Student: A tryptophan lies among the strands of this binding site, on a PEP-CTERM sorting domain-containing protein from Deefgea.

The target is: MTEMKKTLLALALCASAGASNAAFTTVYSDVTSHWSDNSFVLELNNLPTTGLVNLGFDLNIIGSWDGNNGWGPDRFNVKVNDSLVFSEVFDHFGADTSFHPVAGSVIQQGSGWGTSIYNMSIQPTFQNLLVTGGKLKVEWFANGPIWQGGSDESFAVSNISVAVAPVPEPETYALMGLGLVGLLAARRRKHK

The starting minibinder, 64 residues long, is: MKRRFRELELPVMFAGLLIIFRRRRPYREDDDEDEDARRFRRQFELPPGARRWPVRVRDIEEDD

Backbone model:
């Protein structure tokens, strides 16, 4: 039960209009931990219409995650704006973990009923993500053929950060802009 | 096979940024909706000037 733990939101609204390709500006920072045995979603709206995103977080794989057995494998997944960008098996009892983190990013290696902790902020998977529509939705979730959650297996995401940079298009922005407008117009016709 | 979940959603506005926190967990018939909402809301300590809306609670069925 995590109701006593409070999430401290450290929000920095970026007014760095005109900062192109040179720097990312942090727009969301959360130094706490968010536990879940199913899914947790962070959705940021009213972002710049188009930009690159660096998503940072620590991943905690908690408890008896199984690899290949009659009841596995247990997978941890991340969707960014409904696109699955990360999906890996974690195995605390055998050798079936499919995640190969960047060197130096294993904060803690757990086994059995323990907890593994990974610095996901330095994995290339979550860097320079192209985001359109002024919206970033991140869904962290666990599943498997018989995933039940609860006290047996769960996850937490902590130290969540989001940084944004404008899309660099100095030489061909006219052509890219026309293509993007066409895509956005098509999406607006199908969505609210 | 249908699975039931409770989804808790907390919308927050701060400095022009709309932030939505959403958590889904397996449904339990004994869980009190208002208590779950208060528990979820208390997990977030917001900076001064943040506006938050009441937690929305939804019970969802999914085939998977």

How does the binder approach that tryptophan, Trp35?

Tutor: Its second strand runs alongside the target's Ser39 to Asn45, pairing backbone to backbone, with one end near Trp35. These structures and all effects on binding are a model's predictions, plausible but unmeasured.

Student: Take the binder swaps Arg23His and Leu46Ser. Arg23 hydrogen-bonds to the target's Trp35 backbone, and Leu46, in a loop, touches target Leu9. Is this mutant predicted to bind less well than the start?

Tutor: Yes, far less well, with no reliable placement. Histidine may lack arginine's reach, though either swap could be responsible.

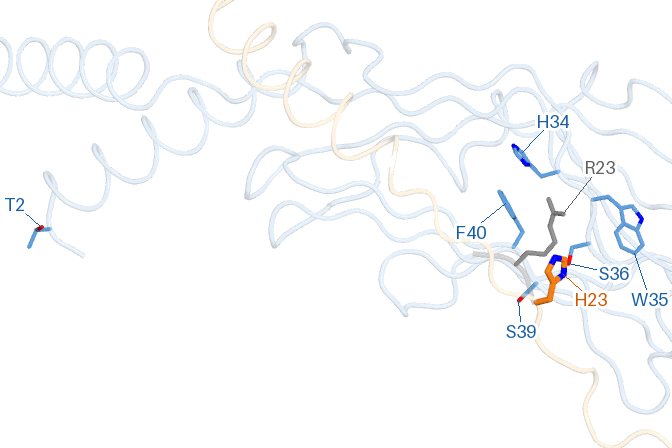
Arg23His near target Trp35, Ser36 and Phe40, with the old side chain gray, the new one orange and the target blue. Dashes in these pictures mark polar contacts in a single prediction; the discussion ignores those that don't recur across predictions.

Student: What is the predicted verdict on Met13Glu with Leu46Phe? Met13, in the first strand, grazes target Asn46, while Leu46 meets target Leu9.

Tutor: Favourable; binding goes up, and this becomes the current lead. Neither new residue holds a steady target contact, so the contacts don't explain the gain.

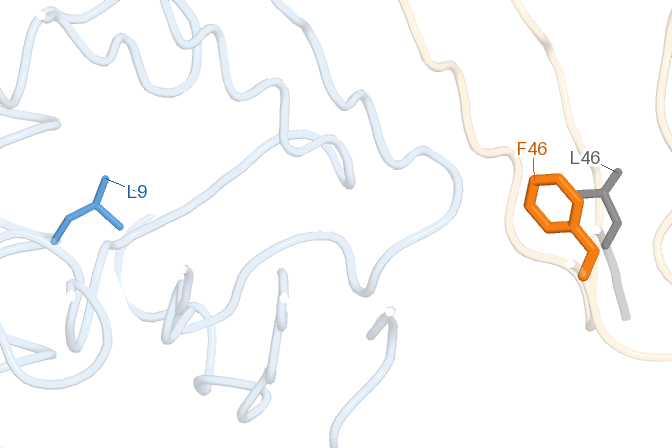
Leu46Phe beside target Leu9.

Student: Is predicted binding better after Ile19Pro and Arg25Gln? In the pairing strand, Ile19 rests against target Tyr28 and Leu44, and Arg25 brushes target Asp37 and Asn38.

Tutor: No, it's far worse, and the binder finds no convincing position. Proline lacks a backbone NH and probably distorts the strand, though it isn't tested alone.

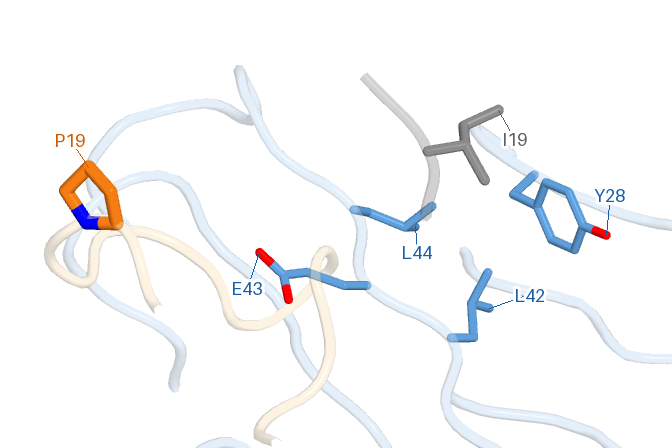
Ile19Pro with target Tyr28, Leu42 and Leu44.

Student: Leu17 begins that strand, against target Leu47. Would changing it and the lightly touching Arg25, as Leu17Arg and Arg25Phe, weaken modelled binding?

Tutor: Yes, it falls below the current lead. Arg17 touches target Val27 and hydrogen-bonds to the backbone of Asn45 and Asn46, while Phe25 only skims Asp37 and Asn38. The new bonds may not repay the lost leucine contact.

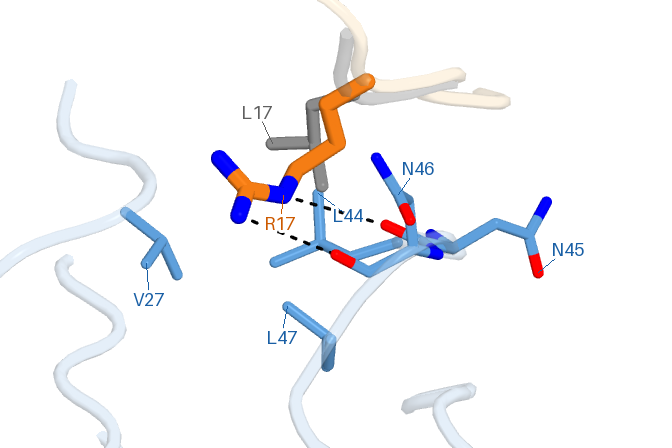
Leu17Arg among target Val27, Asn45, Asn46 and Leu47.

Student: How do the predictions judge Leu17Asn with Phe40Val? Leu17 has that Leu47 contact, and the binder's Phe40, in its helix, has no steady target partner.

Tutor: Very unfavourably, with no dependable pose. Asparagine is a polar substitute at a greasy spot, and Phe40Val might also disturb the binder's fold.

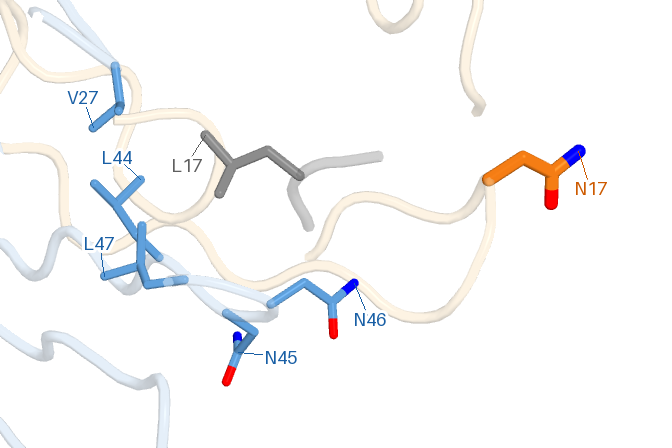
Leu17Asn near target Leu44 and Leu47.

Student: Do Gly16Gln and Arg22Tyr improve computed binding? Gly16's loop backbone bonds to target Asn46. Arg22 pairs with and leans on target Val41, and forms a salt bridge with Glu43.

Tutor: No, it's much worse, and the docking is uncertain. Tyrosine cannot make that salt bridge, and the loop may need glycine's flexibility.

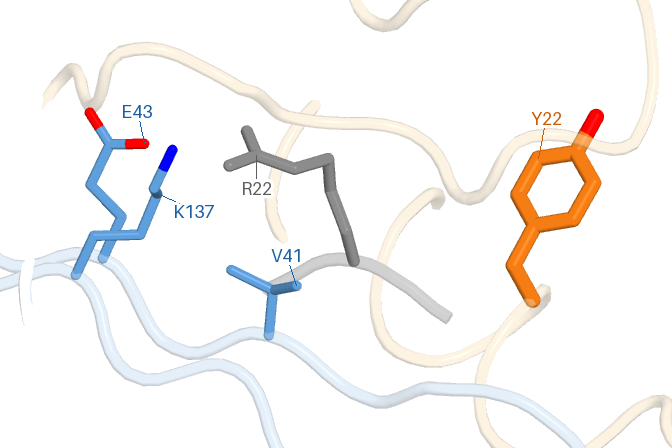
Arg22Tyr beside target Val41 and Glu43.

Student: Binder Phe21 nestles against target Tyr28, Phe40 and Leu42, and binder Phe44, in a loop, against target His34. Would Phe21Gln with Phe44Arg be expected to bind less well?

Tutor: Yes, by a large margin, with no settled arrangement. Both aromatic rings give way to polar groups, which presumably leaves hydrophobic target surface poorly covered.

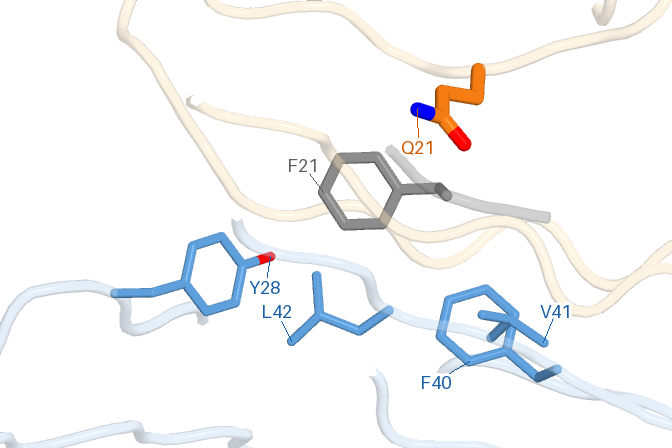
Phe21Gln facing target Tyr28, Phe40 and Leu42.

Student: What is the modelled verdict on Ile19Leu and Arg24Gln? Ile19 meets target Tyr28 and Leu44, while Arg24 touches target Asn38 and pairs with Ser39's backbone.

Tutor: Unfavourable; binding goes down. Yet those contacts survive, Gln24 adds a backbone bond to target Ser36, and binder Pro26 reaches target Asp37. The contacts don't explain the decline, although isoleucine generally suits strands better than leucine.

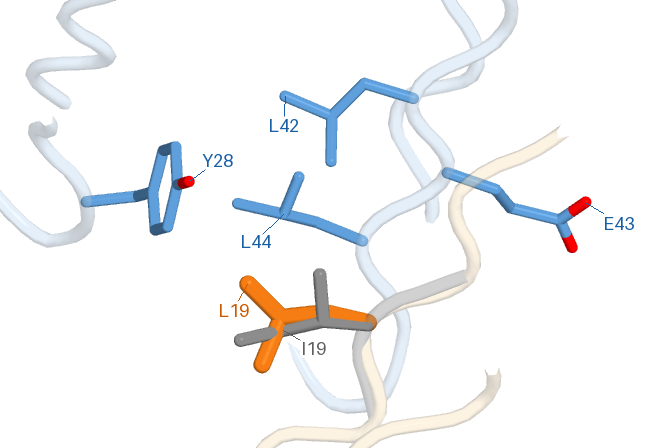
Ile19Leu with target Tyr28 and Leu44.

Student: Is predicted binding better after Phe5Tyr and Asp36Ser, or not? Phe5, in the first strand, touches target Asn38, and the helix's Asp36 has no lasting target contact.

Tutor: Better, yes, so this is now the current lead. Tyr5 keeps Asn38, and Ser36 stays clear of the target. Binder Arg23 trades its Trp35 bond for contact with target Phe40, Arg24's backbone bonds to target Ser36, and Arg25 settles against Trp35. That end of the strand may seat better, through either swap.

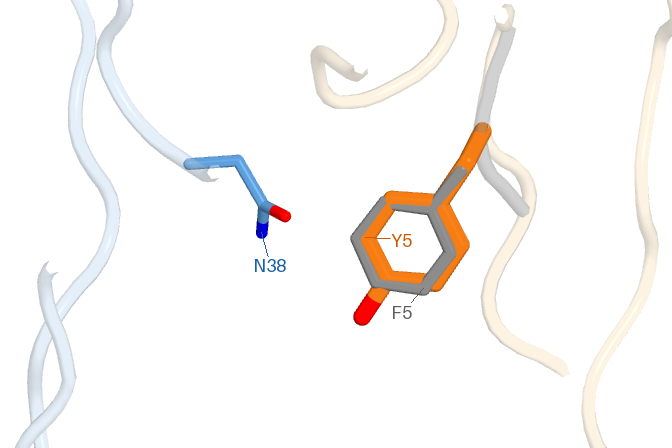
Phe5Tyr beside target Asn38.

Student: Would Leu17Ile with Phe21Arg lower predicted binding? Leu17 touches target Leu47, and Phe21 covers target Tyr28, Phe40 and Leu42.

Tutor: Yes, sharply, leaving no trustworthy pose. A charge in that hydrophobic patch is the likelier culprit, consistent with the Phe21Gln mutant, but isoleucine isn't cleared.

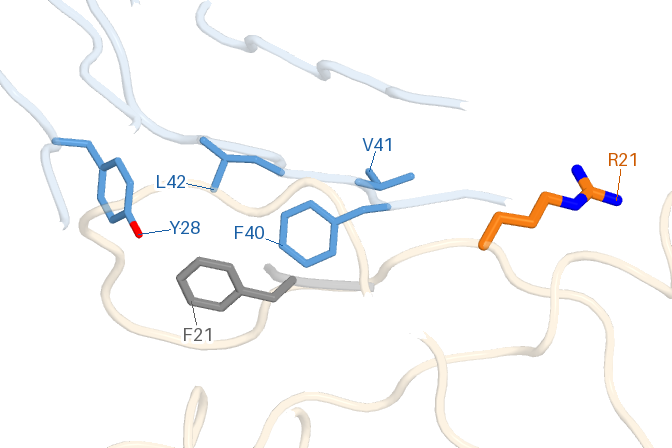
Phe21Arg facing target Tyr28, Phe40 and Leu42.

Student: And the computed verdict on Leu17Lys with Arg22Gln? The old residues meet target Leu47 and the Val41–Glu43 stretch, respectively.

Tutor: Strongly unfavourable, and the model cannot place the binder firmly. Lysine brings charge to a nonpolar contact while glutamine removes the charge opposite Glu43, and both plausibly hurt.

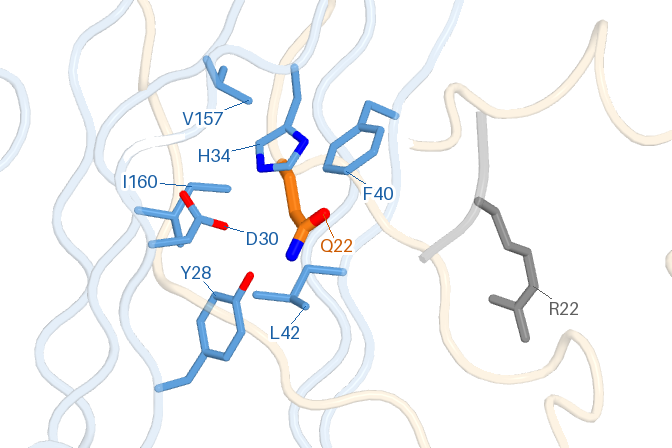
Arg22Gln with target Tyr28, Phe40 and Leu42.

Student: Does modelled binding improve with Ile19Arg and Arg24Lys? Ile19 lies against target Tyr28 and Leu44, and Arg24 meets target Ser36, Asn38 and Ser39.

Tutor: No, it's far worse, without a clear pose. Lysine preserves the charge at 24, so I suspect arginine in isoleucine's hydrophobic seat, though the effects aren't separated.

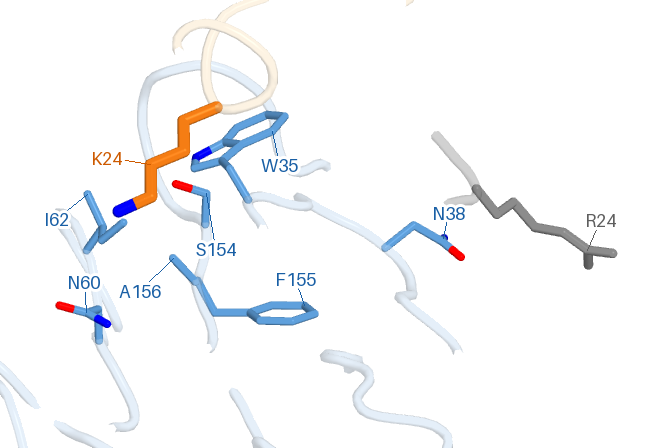
Arg24Lys with target Trp35 and Asn38.

Student: Ile20 touches target Glu43 and pairs with its backbone, and Arg24 has the contacts just described. Are Ile20Val and Arg24Glu predicted to weaken binding?

Tutor: Yes, greatly, and the binder shifts. Val20 keeps its contacts. Glu24 bonds to target Ser39 but loses Ser36 and Asn38. Binder Arg25 loses Trp35 and a salt bridge to target Asp37, and Arg23 returns from target Phe40 to Trp35's backbone. Binder Phe14 and Pro47 pick up target Leu11 and Leu8. A negative charge near Asp37 may unsettle this end.

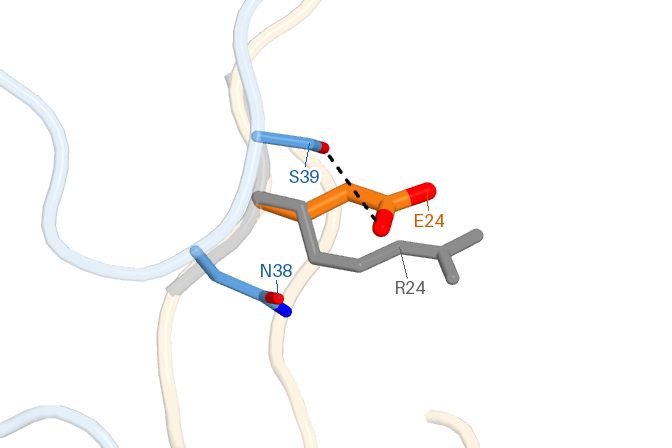
Arg24Glu beside target Asn38 and Ser39.

Student: What verdict is predicted for Leu17Ile with Ile20Pro, given Leu17's contact with target Leu47 and Ile20's pairing with target Glu43?

Tutor: Very unfavourable, with no credible docking. Proline cannot donate the backbone hydrogen bond used in strand pairing, which probably matters, though Leu17Ile may contribute.

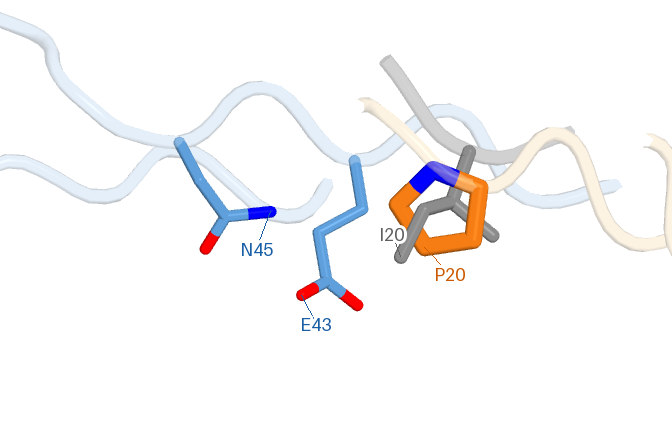
Ile20Pro near target Glu43 and Asn45.

Student: Is computed binding better after Pro11Ile and Ala15Gly? Pro11 is in the first strand and Ala15 in the following loop, neither steadily touching the target.

Tutor: Better, yes, and both swaps join the current lead. The new residues make no steady contact either. Perhaps isoleucine regularises the strand or glycine eases the turn, helping to present the pairing strand.

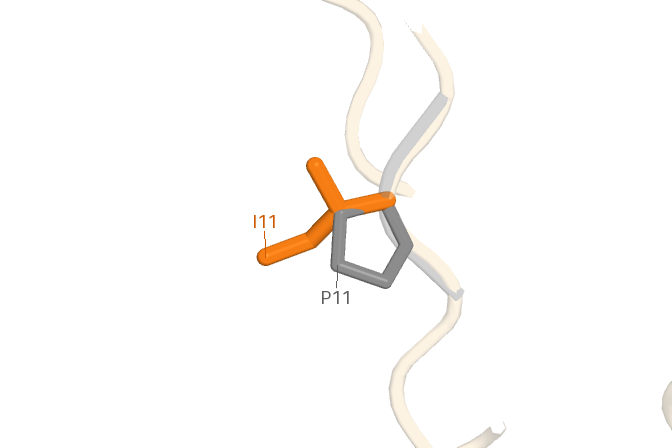
Pro11Ile, with no target residue close enough to draw.

Student: Leu17 now touches target Leu44 and Leu47, while the helix's Gln43 grazes target Thr32. Would Leu17Asp with Gln43Arg be expected to bind less well?

Tutor: Yes, far less well, with no secure placement. Burying a carboxylate against leucines is probably costly, although Gln43Arg's share is unknown.

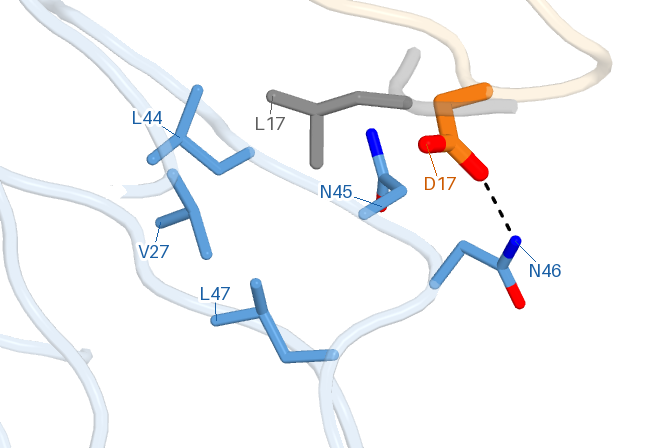
Leu17Asp near target Leu44 and Leu47.

Student: How do the predictions rate Gly16His with Arg23Leu? Gly16's backbone bonds to target Asn46, and Arg23 lies against target Ser36 and Phe40.

Tutor: As very unfavourable. His16 keeps the bond, but Leu23 retains only Ser36, and binder Leu17 loses target Leu47. Leucine may be too short to reach Phe40, and histidine may strain the turn.

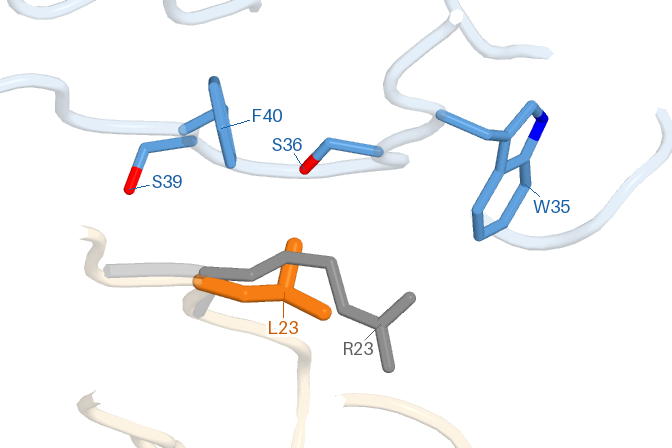
Gly16His's partner swap, Arg23Leu, near target Ser36 and Phe40.

Student: Which design comes out best overall?

Tutor: The one carrying Phe5Tyr, Pro11Ile, Met13Glu, Ala15Gly, Asp36Ser and Leu46Phe. It is predicted to bind far better than the start, with a confidently modelled interface.

Its sequence is: MKRRYRELELIVEFGGLLIIFRRRRPYREDDDEDESARRFRRQFEFPPGARRWPVRVRDIEEDD

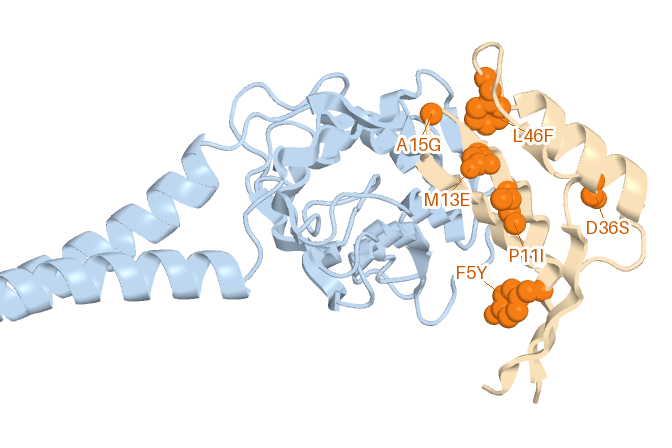
The final complex, with the target pale blue, the binder pale orange and the side chains that differ from the start as orange spheres.

Student: So what does this target want from a binder?

Tutor: The predictions favor a strand paired along the target's Ser39 to Asn45, through binder positions 18, 20, 22 and 24. One face should be hydrophobic: Leu17 against target Leu44 and Leu47, Ile19 against Tyr28 and Leu44, and aromatic Phe21 against Tyr28, Phe40 and Leu42.

Arginines suit the rest, with Arg22 opposite target Glu43, Arg23 reaching Ser36 and Phe40, Arg24 beside Asn38, and Arg25 meeting Trp35 and Asp37. Gly16 leads into the strand, while the binder's Tyr5 and Phe44 add flanking contacts with target Asn38 and His34.

Because swaps come in pairs, these individual preferences are inferences. The predictions argue against proline in the pairing strand, polar or charged residues at 17, 19 and 21, and replacing Gly16 or those arginines, even conservatively. The predicted gains all come from leaving that strand intact and changing the binder around it.